# Fitting an antibody to an acidic, aromatic surface

The site posed a mixed chemical problem. Acidic side chains lay among aromatic rings and exposed backbone, so a binder had to cover nonpolar surface while replacing the hydrogen bonds that polar groups would otherwise make with water. The target was a bacterial putative Se/S carrier protein-like domain-containing protein, possibly just one domain of it.

Target sequence: MNAQQYCVFLFPSVSYVLKAEKILKDRKIDHKLIPVPRQISADCGVCLRIAVDQQEIVVGMLQGTADWESMVLL

Starting antibody Fv: VH: QVQLVQSGAEVKKPGASVKVSCKASGYTFTDGFMHWVRQAPGQGLEWMGRIVPEDGRTKYAPRLQDRVTMTRDTSTSTVYMELSSLRSEDTAVYYCAREKDNNGLDYWGQGTTVTVSS VL: DVVMTQSPLSLPVTLGQPASISCKSSQSLSYINSKYSLHWFQQRPGQSPRRLIYKASNRASGVPDRFSGSGSGTDFTLKISRVEAEDVGVYYCMQRLQYPLTFGQGTRLEIK

Predicted complex (target, then binder):
């Protein structure tokens, strides 16, 4: 039994996160909005979590539409 | 065609402030990020910070954060960088540069020379 | 801060010969497996920088195919297969993995 690996996309604001989530919903990509983990940032915020194996597909979907700031493996 | 056009050269005395403008055209101004990078005479490139034109949020280089302010005006598609308490070592060419899709700084302004001398 | 170290800092080259510029980072620049937040810029004399290579190996639009980028982890290389007179200038690598963004010191390419 293997644990699913995740990464998170950080965005400059909540409005960017919601724009990105709409794109993923429209394309039926499994995702979750989670609080930014404290080990990544002391600031409160929301980030977009996806399965690691979806990273390249999601980067492609967000290009030109929803600029992300950074990406972190969990 | 993407264009970033900066304001003209400035000569300032130590202790003054300077505000450089960068007017964007040829793309949706609220997309992506706008960075400021400076270059002292004969020296390399130093990142100063970036602004998100959509909402005005900023990140600054720690060395400059007490003296730099970046703002934008979406109605004129213009970004501003203000550097206060100028010193002679702030003499440099100041560039604005766009970032889209995390593909680096794809378009650069023509540069604005700021000279700080007594 | 991520320290970016370029070598050589001065690179005299004979026209038509290859040139190679090294860029090393103080930590890995990987953001996705096999993808790196490392970009290359060219600054011709008296001009603004222009992007040459993004994400280590992708040639920017309008950049001649004699320019190529490679590398992984902490070690990156910019190559020019046959140097032309218009290639004179200073070349910079830059990391975008984390703030503050940092550049290498620059490599000055000259025709000898």

The interfaces were generated by a model and every effect on binding was predicted from them, so nothing was measured. Residues were numbered sequentially along each chain, with VH or VL marking those of the antibody.

At the outset, much of the interface gathered around target Asp67, Trp68 and Glu69. VH CDR-H2 reached toward target Pro12, Ser13 and Tyr16, while VL CDR-L1 met the helix bearing target Gln55 and Glu56. Each variant was compared with the parent sequence, meaning the best design up to that point.

## 1. VL R96K

Against the target, VL R96K made for a worse predicted binder. VL Arg96, in CDR-L3, had hydrogen-bonded to the backbone of target Glu69, and the lysine variant could not be placed reliably. Lysine kept the positive charge, so the longer reach or the hydrogen-bonding geometry of arginine may have mattered.

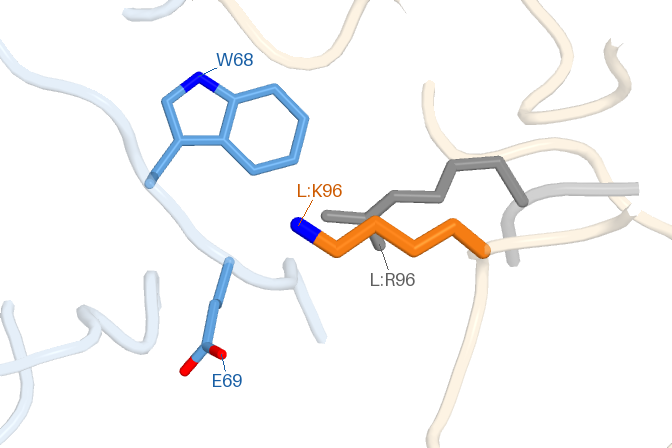
VL R96K beside target Trp68 and Glu69, with the old side chain in gray, the new one in orange and target residues in blue. In every panel, a dashed line is a polar contact in that particular model; the text follows the consensus of the predictions, so the two can differ.

## 2. VH F33H

VH F33H was predicted to be detrimental to binding, relative to the parent sequence. In CDR-H1, VH Phe33 had rested against target Pro12, Asp67 and Glu69. Histidine gave no dependable binding geometry. Perhaps its smaller, more polar ring was a poorer cover for this patch.

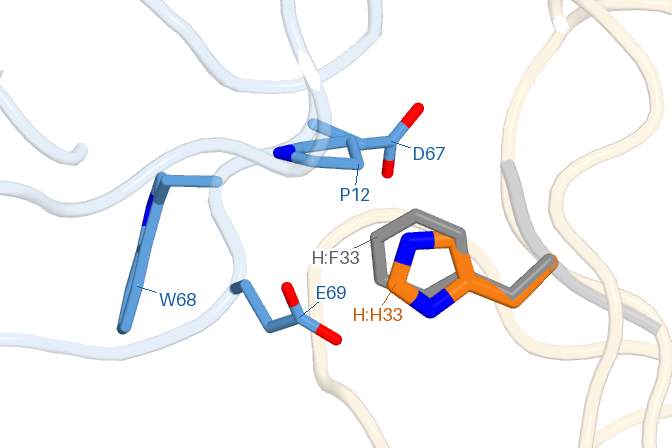
VH F33H, overlaid on the earlier design's pose, with target Pro12, Asp67, Trp68 and Glu69.

## 3. VL Y99N

Carrying VL Y99N, the antibody was expected to attach with about equal firmness. VL Tyr99, in CDR-L3, had lain against target Glu69 and hydrogen-bonded to it; asparagine kept only the bond. Elsewhere, gains and losses may have offset each other: VH Lys59 met target Glu69, for example, while VH Asp55 lost its bond to target Ser13. The parent sequence kept its tyrosine.

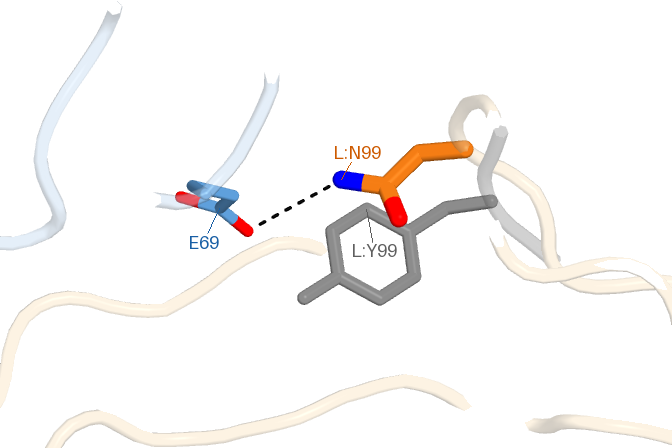
VL Y99N beside target Glu69.

## 4. VL I32Q

The predicted effect of VL I32Q was weaker binding. VL Ile32, in CDR-L1, had contacted target Gln55, Glu56 and Met71. Glutamine put a longer, polar side chain beside the target's helix, but the modelled complex was too uncertain to show what that disturbed.

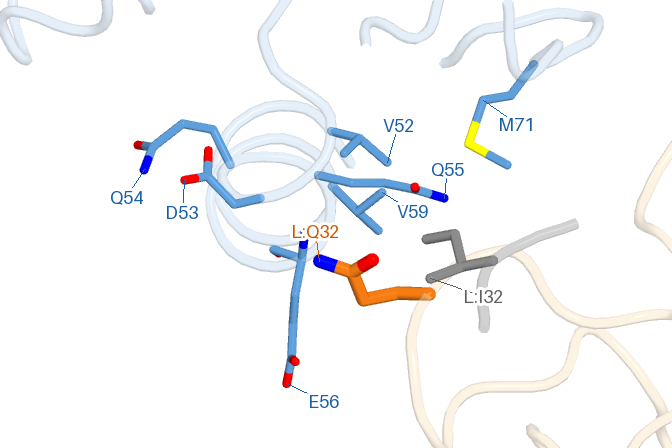
VL I32Q with nearby target residues, including Gln55, Glu56, Val59 and Met71.

## 5. VH D101N

VH D101N was a computed loss for binding. VH Asp101, in CDR-H3, had touched target Gln63, bonded to the backbone of target Gly64 and used its own backbone to bond to target Asp67. Removing a negative charge so near Asp67 might have eased repulsion, yet in this background no reliable arrangement emerged. The contacts left the loss unexplained.

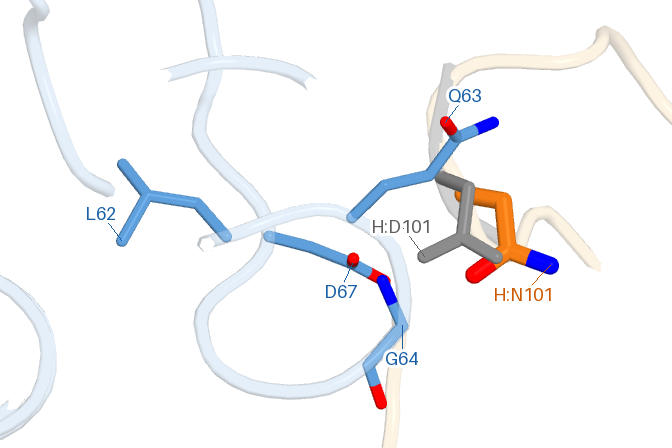
VH D101N with target Leu62, Gln63, Gly64 and Asp67.

## 6. VH N102L

VH N102L made for a worse binder in the prediction. VH Asn102, also in CDR-H3, had nestled against target Trp68 and hydrogen-bonded to its backbone. The leucine variant had no trustworthy placement. Its side chain was similar in size but unable to form hydrogen bonds, suggesting that the amide contributed.

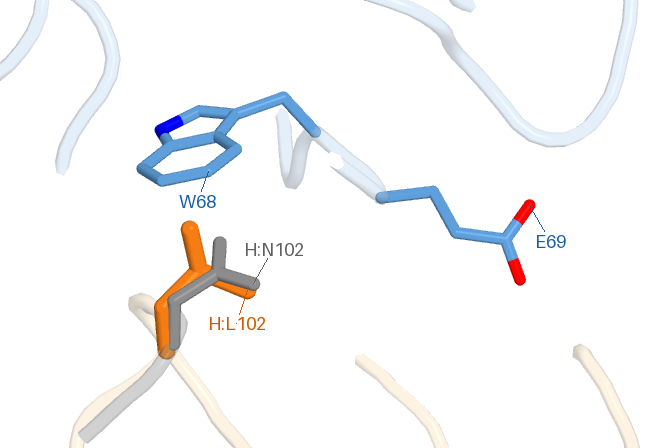
VH N102L, overlaid on the earlier design's pose, with target Trp68 and Glu69.

## 7. VH N102Y

Relative to the parent sequence, VH N102Y was predicted to be severely detrimental. The compact amide that had met target Trp68 became a large ring, and the model could not settle on a complex. Tyrosine did offer a hydroxyl, but probably too far out to replace the short link to the target's backbone.

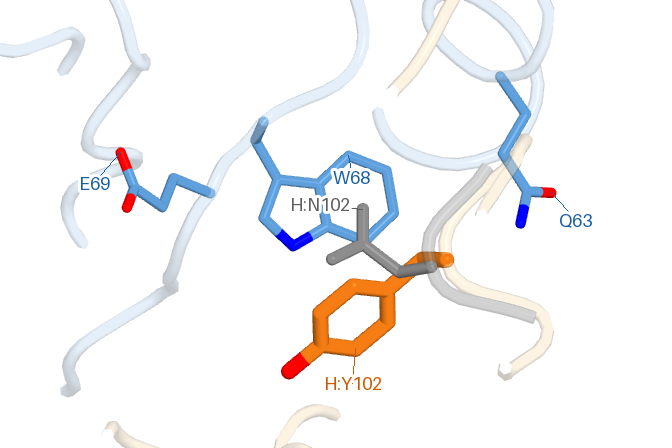
VH N102Y with target Gln63, Trp68 and Glu69.

## 8. VH F33W

With VH F33W, the antibody was expected to attach more firmly. Tryptophan preserved the contacts of phenylalanine with target Pro12, Asp67 and Glu69, and added packing and a hydrogen bond with target Tyr16. The broader ring, with its NH donor, apparently outweighed the losses elsewhere: target Asp67 gave up its hydrogen bond with VH Gly32 and its salt bridge with VH Lys100, and target Glu69 its bond with VL Tyr99. The mutation was carried forward.

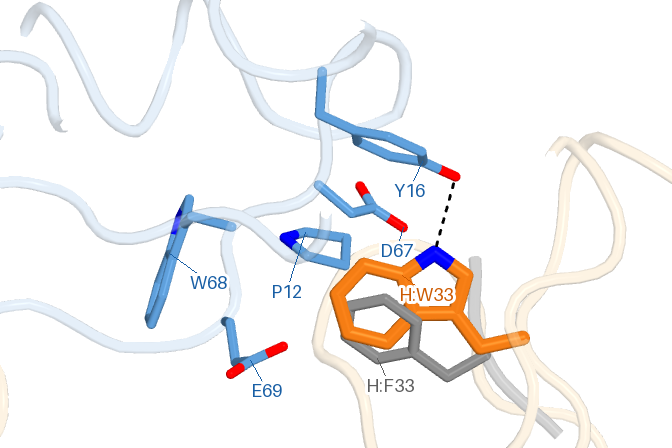
VH F33W with target Pro12, Tyr16, Asp67, Trp68 and Glu69.

## 9. VH R57S

The computed effect of VH R57S was stronger binding. At this CDR-H2 position, arginine and serine alike only grazed target Pro12 and Ser13, so direct contacts did not explain the gain. Elsewhere, VH Asp55 acquired a hydrogen bond to target Ser15, and VL Tyr31 met target Met71. Shedding a bulky, charged side chain may have let the interface settle. Serine entered the parent sequence.

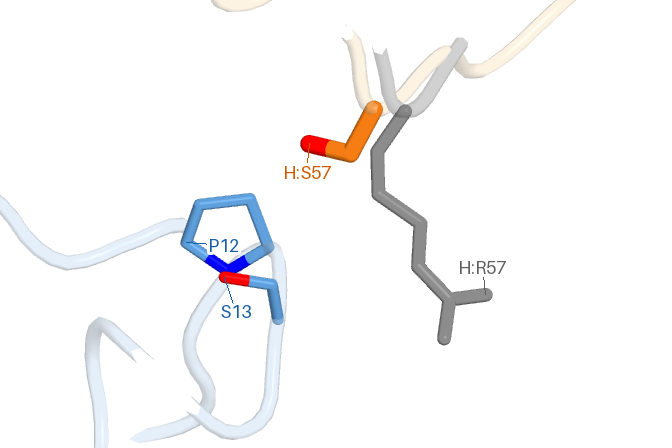
VH R57S beside target Pro12 and Ser13.

## 10. VL I32S

VL I32S was a predicted loss for binding. By now isoleucine lay against target Gln55, Glu56, Val59 and Met71, whereas serine reached only Gln55. A new salt bridge between VH Lys59 and target Glu69 did not rescue the variant. As with glutamine, a polar side chain may have been poorly accommodated here.

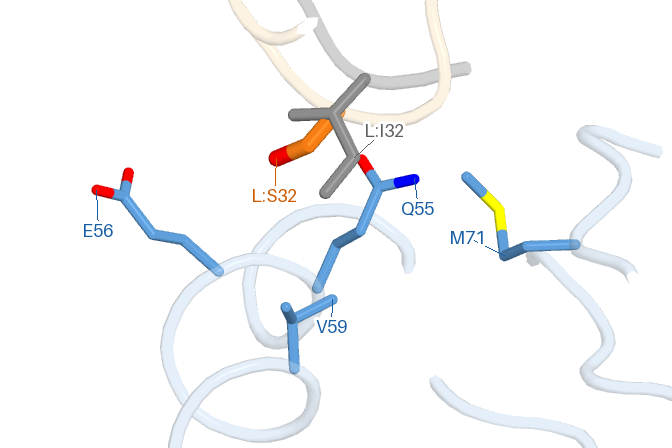
VL I32S with target Gln55, Glu56, Val59 and Met71.

## 11. VH N102F

Against the target, VH N102F made for a worse modelled binder. Phenylalanine still leaned on target Trp68 but could not bond to its backbone. VH Trp33 also lost its hold on target Tyr16, and the backbone of VH Asp101 its bond to target Asp67. The ring seemed to cost a polar anchor and unsettle its surroundings.

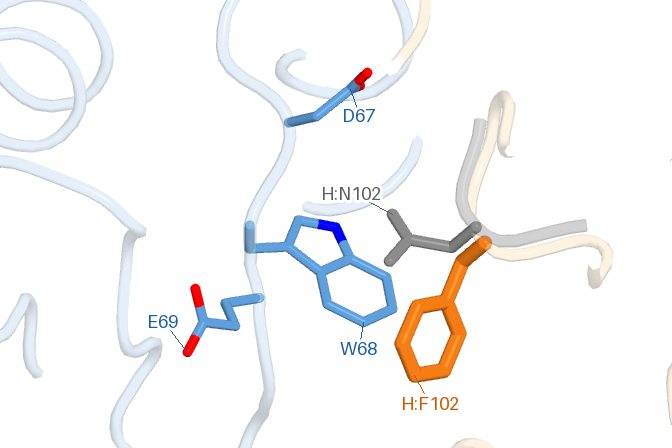
VH N102F with target Asp67, Trp68 and Glu69.

## 12. VL R96L

VL R96L was predicted to be highly detrimental, relative to the parent sequence. Leucine had neither the charge of arginine nor a side-chain donor for the backbone of target Glu69, and no credible complex was found. Together with the lysine result, this pointed to a specific role for the guanidinium group.

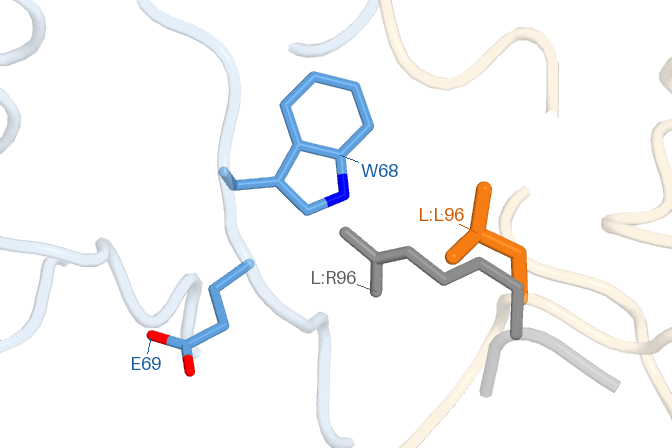
VL R96L beside target Trp68 and Glu69.

## 13. VH D101N and VL Y99M

Carrying VH D101N and VL Y99M together, the antibody was expected to attach more firmly. VH Asn101 kept its backbone bonds to target Gln63 and Asp67, added a bond to the backbone of target Gly64, and no longer held a negative charge near Asp67. VL Met99 lay against target Glu69, as tyrosine had. VH Lys59 gained a salt bridge to target Glu69 and VL Arg96 a bond to the backbone of target Trp68, although VH Trp33 lost its hydrogen bond to target Tyr16.

Relief of repulsion was plausible, but D101N alone had fared worse in an earlier background, and Y99M was not tested alone. Neither could take the credit, and both were carried forward.

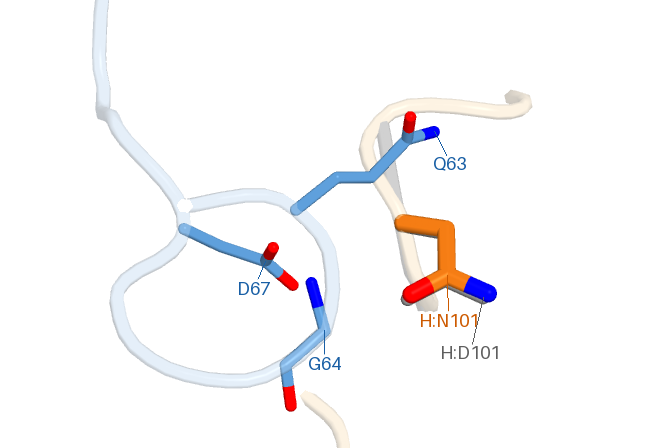
VH D101N with target Gln63, Gly64 and Asp67.

## 14. VH N102Q and VL L97W

The predicted effect of VH N102Q with VL L97W was weaker binding. Glutamine preserved the interactions of asparagine with target Trp68. In CDR-L3, where leucine had only brushed the target, tryptophan pressed against target Met71 and bonded to its backbone. Despite this and other new contacts, VH Asn101 lost its packing with target Gln63 and its backbone bond to target Asp67, and VH Asp55 lost its bond to target Ser15. This variant alone could not apportion the blame.

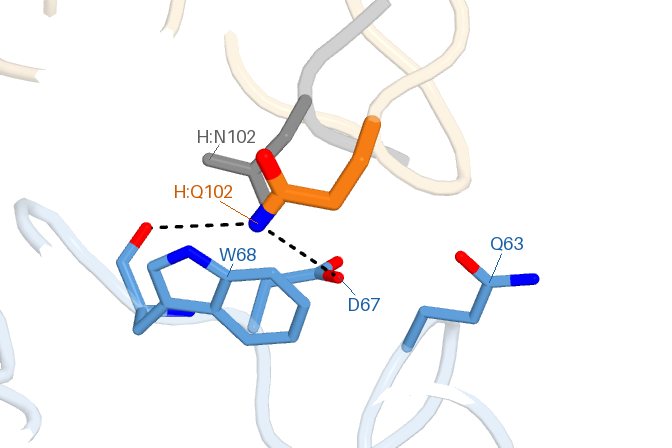
VH N102Q, from the double mutant, with target Gln63, Asp67 and Trp68.

## 15. VH N102Q

VH N102Q by itself was a computed loss for binding. The contacts with target Trp68 again survived, and VL CDR-L3 gained contacts with target Ser70 and Met71. However, the same losses at VH Asn101 and VH Asp55 recurred, tying them to the glutamine. One extra methylene apparently shifted the loop at its neighbor's expense.

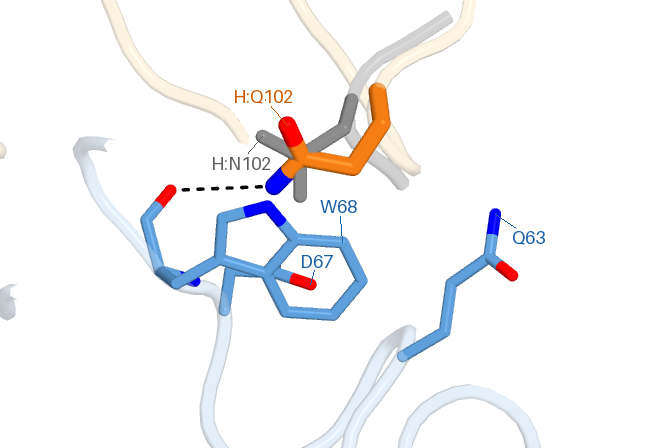
VH N102Q with target Gln63, Asp67 and Trp68.

## 16. VH E54I

VH E54I made for a worse predicted binder. In CDR-H2, VH Glu54 had lain against target Tyr16, hydrogen-bonded to it and formed a salt bridge with target Lys19. Isoleucine retained only the packing, and VH Asn101 lost its packing with target Gln63. Although VH Trp33 regained its bond to target Tyr16, this helix seemed better served by a carboxylate.

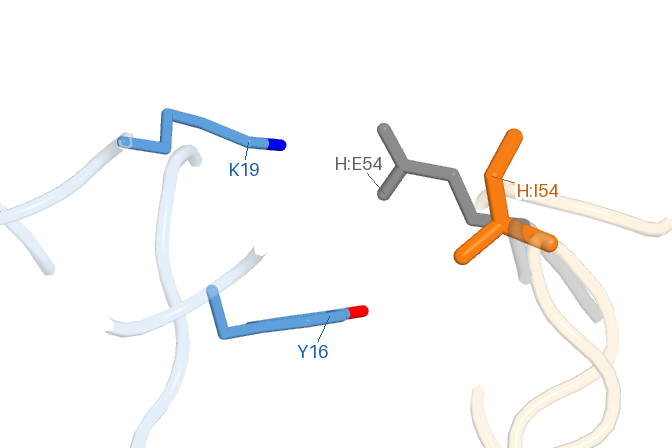
VH E54I beside target Tyr16 and Lys19.

## 17. VL Y36W

Relative to the parent sequence, VL Y36W was predicted to be roughly neutral. Neither tyrosine nor tryptophan at this CDR-L1 position made lasting contact with the target, so the larger ring presumably had nothing to engage. The mutation was not adopted.

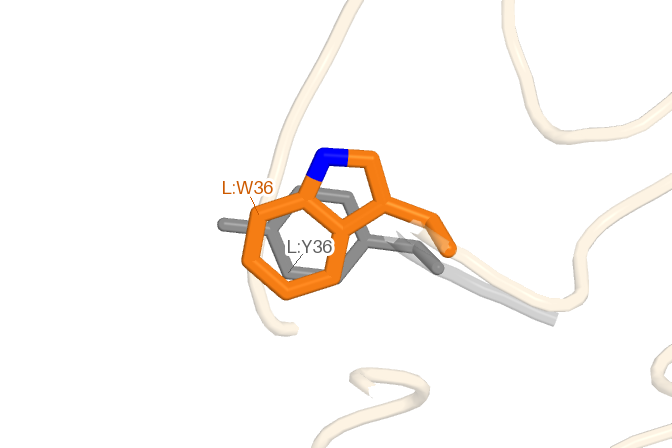
VL Y36W, with no target residue close enough to be drawn.

## 18. VL I32G

With VL I32G, the antibody was expected to attach more firmly. Isoleucine had rested on target Gln55, Glu56 and Val59, while glycine merely skimmed Gln55 and Glu56, so local packing did not explain the gain. Farther away, VH Ser57, Lys59 and Asn102 gained packing with target Pro12, Glu69 and Asp67, respectively. Other contacts disappeared, including the backbone bond from VL Tyr31 to target Gln55.

Glycine may have allowed a different seating of the loop, without introducing the polar side chain of serine or glutamine, although those had been tried in earlier backgrounds. The mutation was kept.

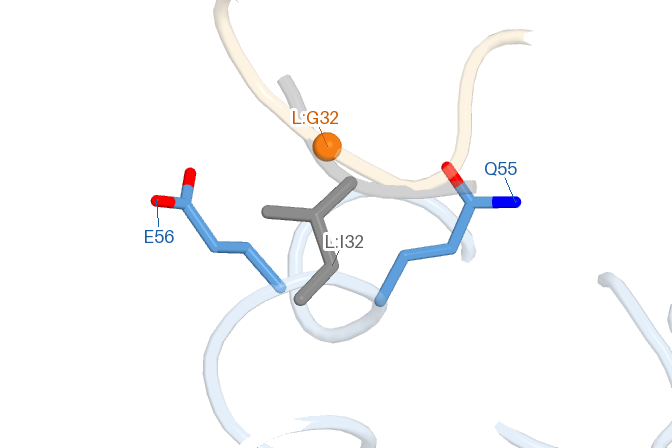
VL I32G, with the old binder overlaid on the new pose, beside target Gln55 and Glu56.

## What the predictions favored

The best design combined VH F33W, R57S and D101N with VL I32G and Y99M. It was predicted to bind far better than the starting antibody, and its interface was modelled with confidence.

Final sequence: VH: QVQLVQSGAEVKKPGASVKVSCKASGYTFTDGWMHWVRQAPGQGLEWMGRIVPEDGSTKYAPRLQDRVTMTRDTSTSTVYMELSSLRSEDTAVYYCAREKNNNGLDYWGQGTTVTVSS VL: DVVMTQSPLSLPVTLGQPASISCKSSQSLSYGNSKYSLHWFQQRPGQSPRRLIYKASNRASGVPDRFSGSGSGTDFTLKISRVEAEDVGVYYCMQRLQMPLTFGQGTRLEIK

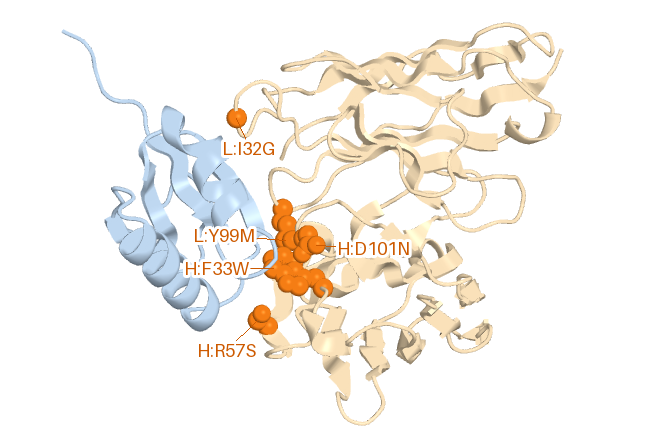
The final complex, with the target in pale blue, the antibody in pale orange and side chains that differ from the start as orange spheres.

Above all, the predictions favored precise hydrogen bonding to the backbone of target Trp68 and Glu69. That meant the short amide of asparagine at VH 102 and the guanidinium of arginine at VL 96. Around them, VH Arg50 and Lys59 paired with the charge of target Glu69, while VL Leu97, Gln98 and Met99 ran along the target's strand. Neutral VH Asn101 and flexible VL Met99 were supported only as a pair.

Near target Pro12 and Tyr16, the predictions preferred a broad aromatic ring at VH 33, a small serine at VH 57 and a carboxylate at VH 54 that could also reach target Lys19. Beside target Gln55 and Glu56, they favored glycine at VL 32, even though it touched less of the target.

The choices to avoid were longer or nonpolar side chains at VH 102, lysine or leucine at VL 96, histidine at VH 33, isoleucine at VH 54, and serine or glutamine at VL 32. Enlarging a ring that lay out of reach of the target brought no predicted benefit.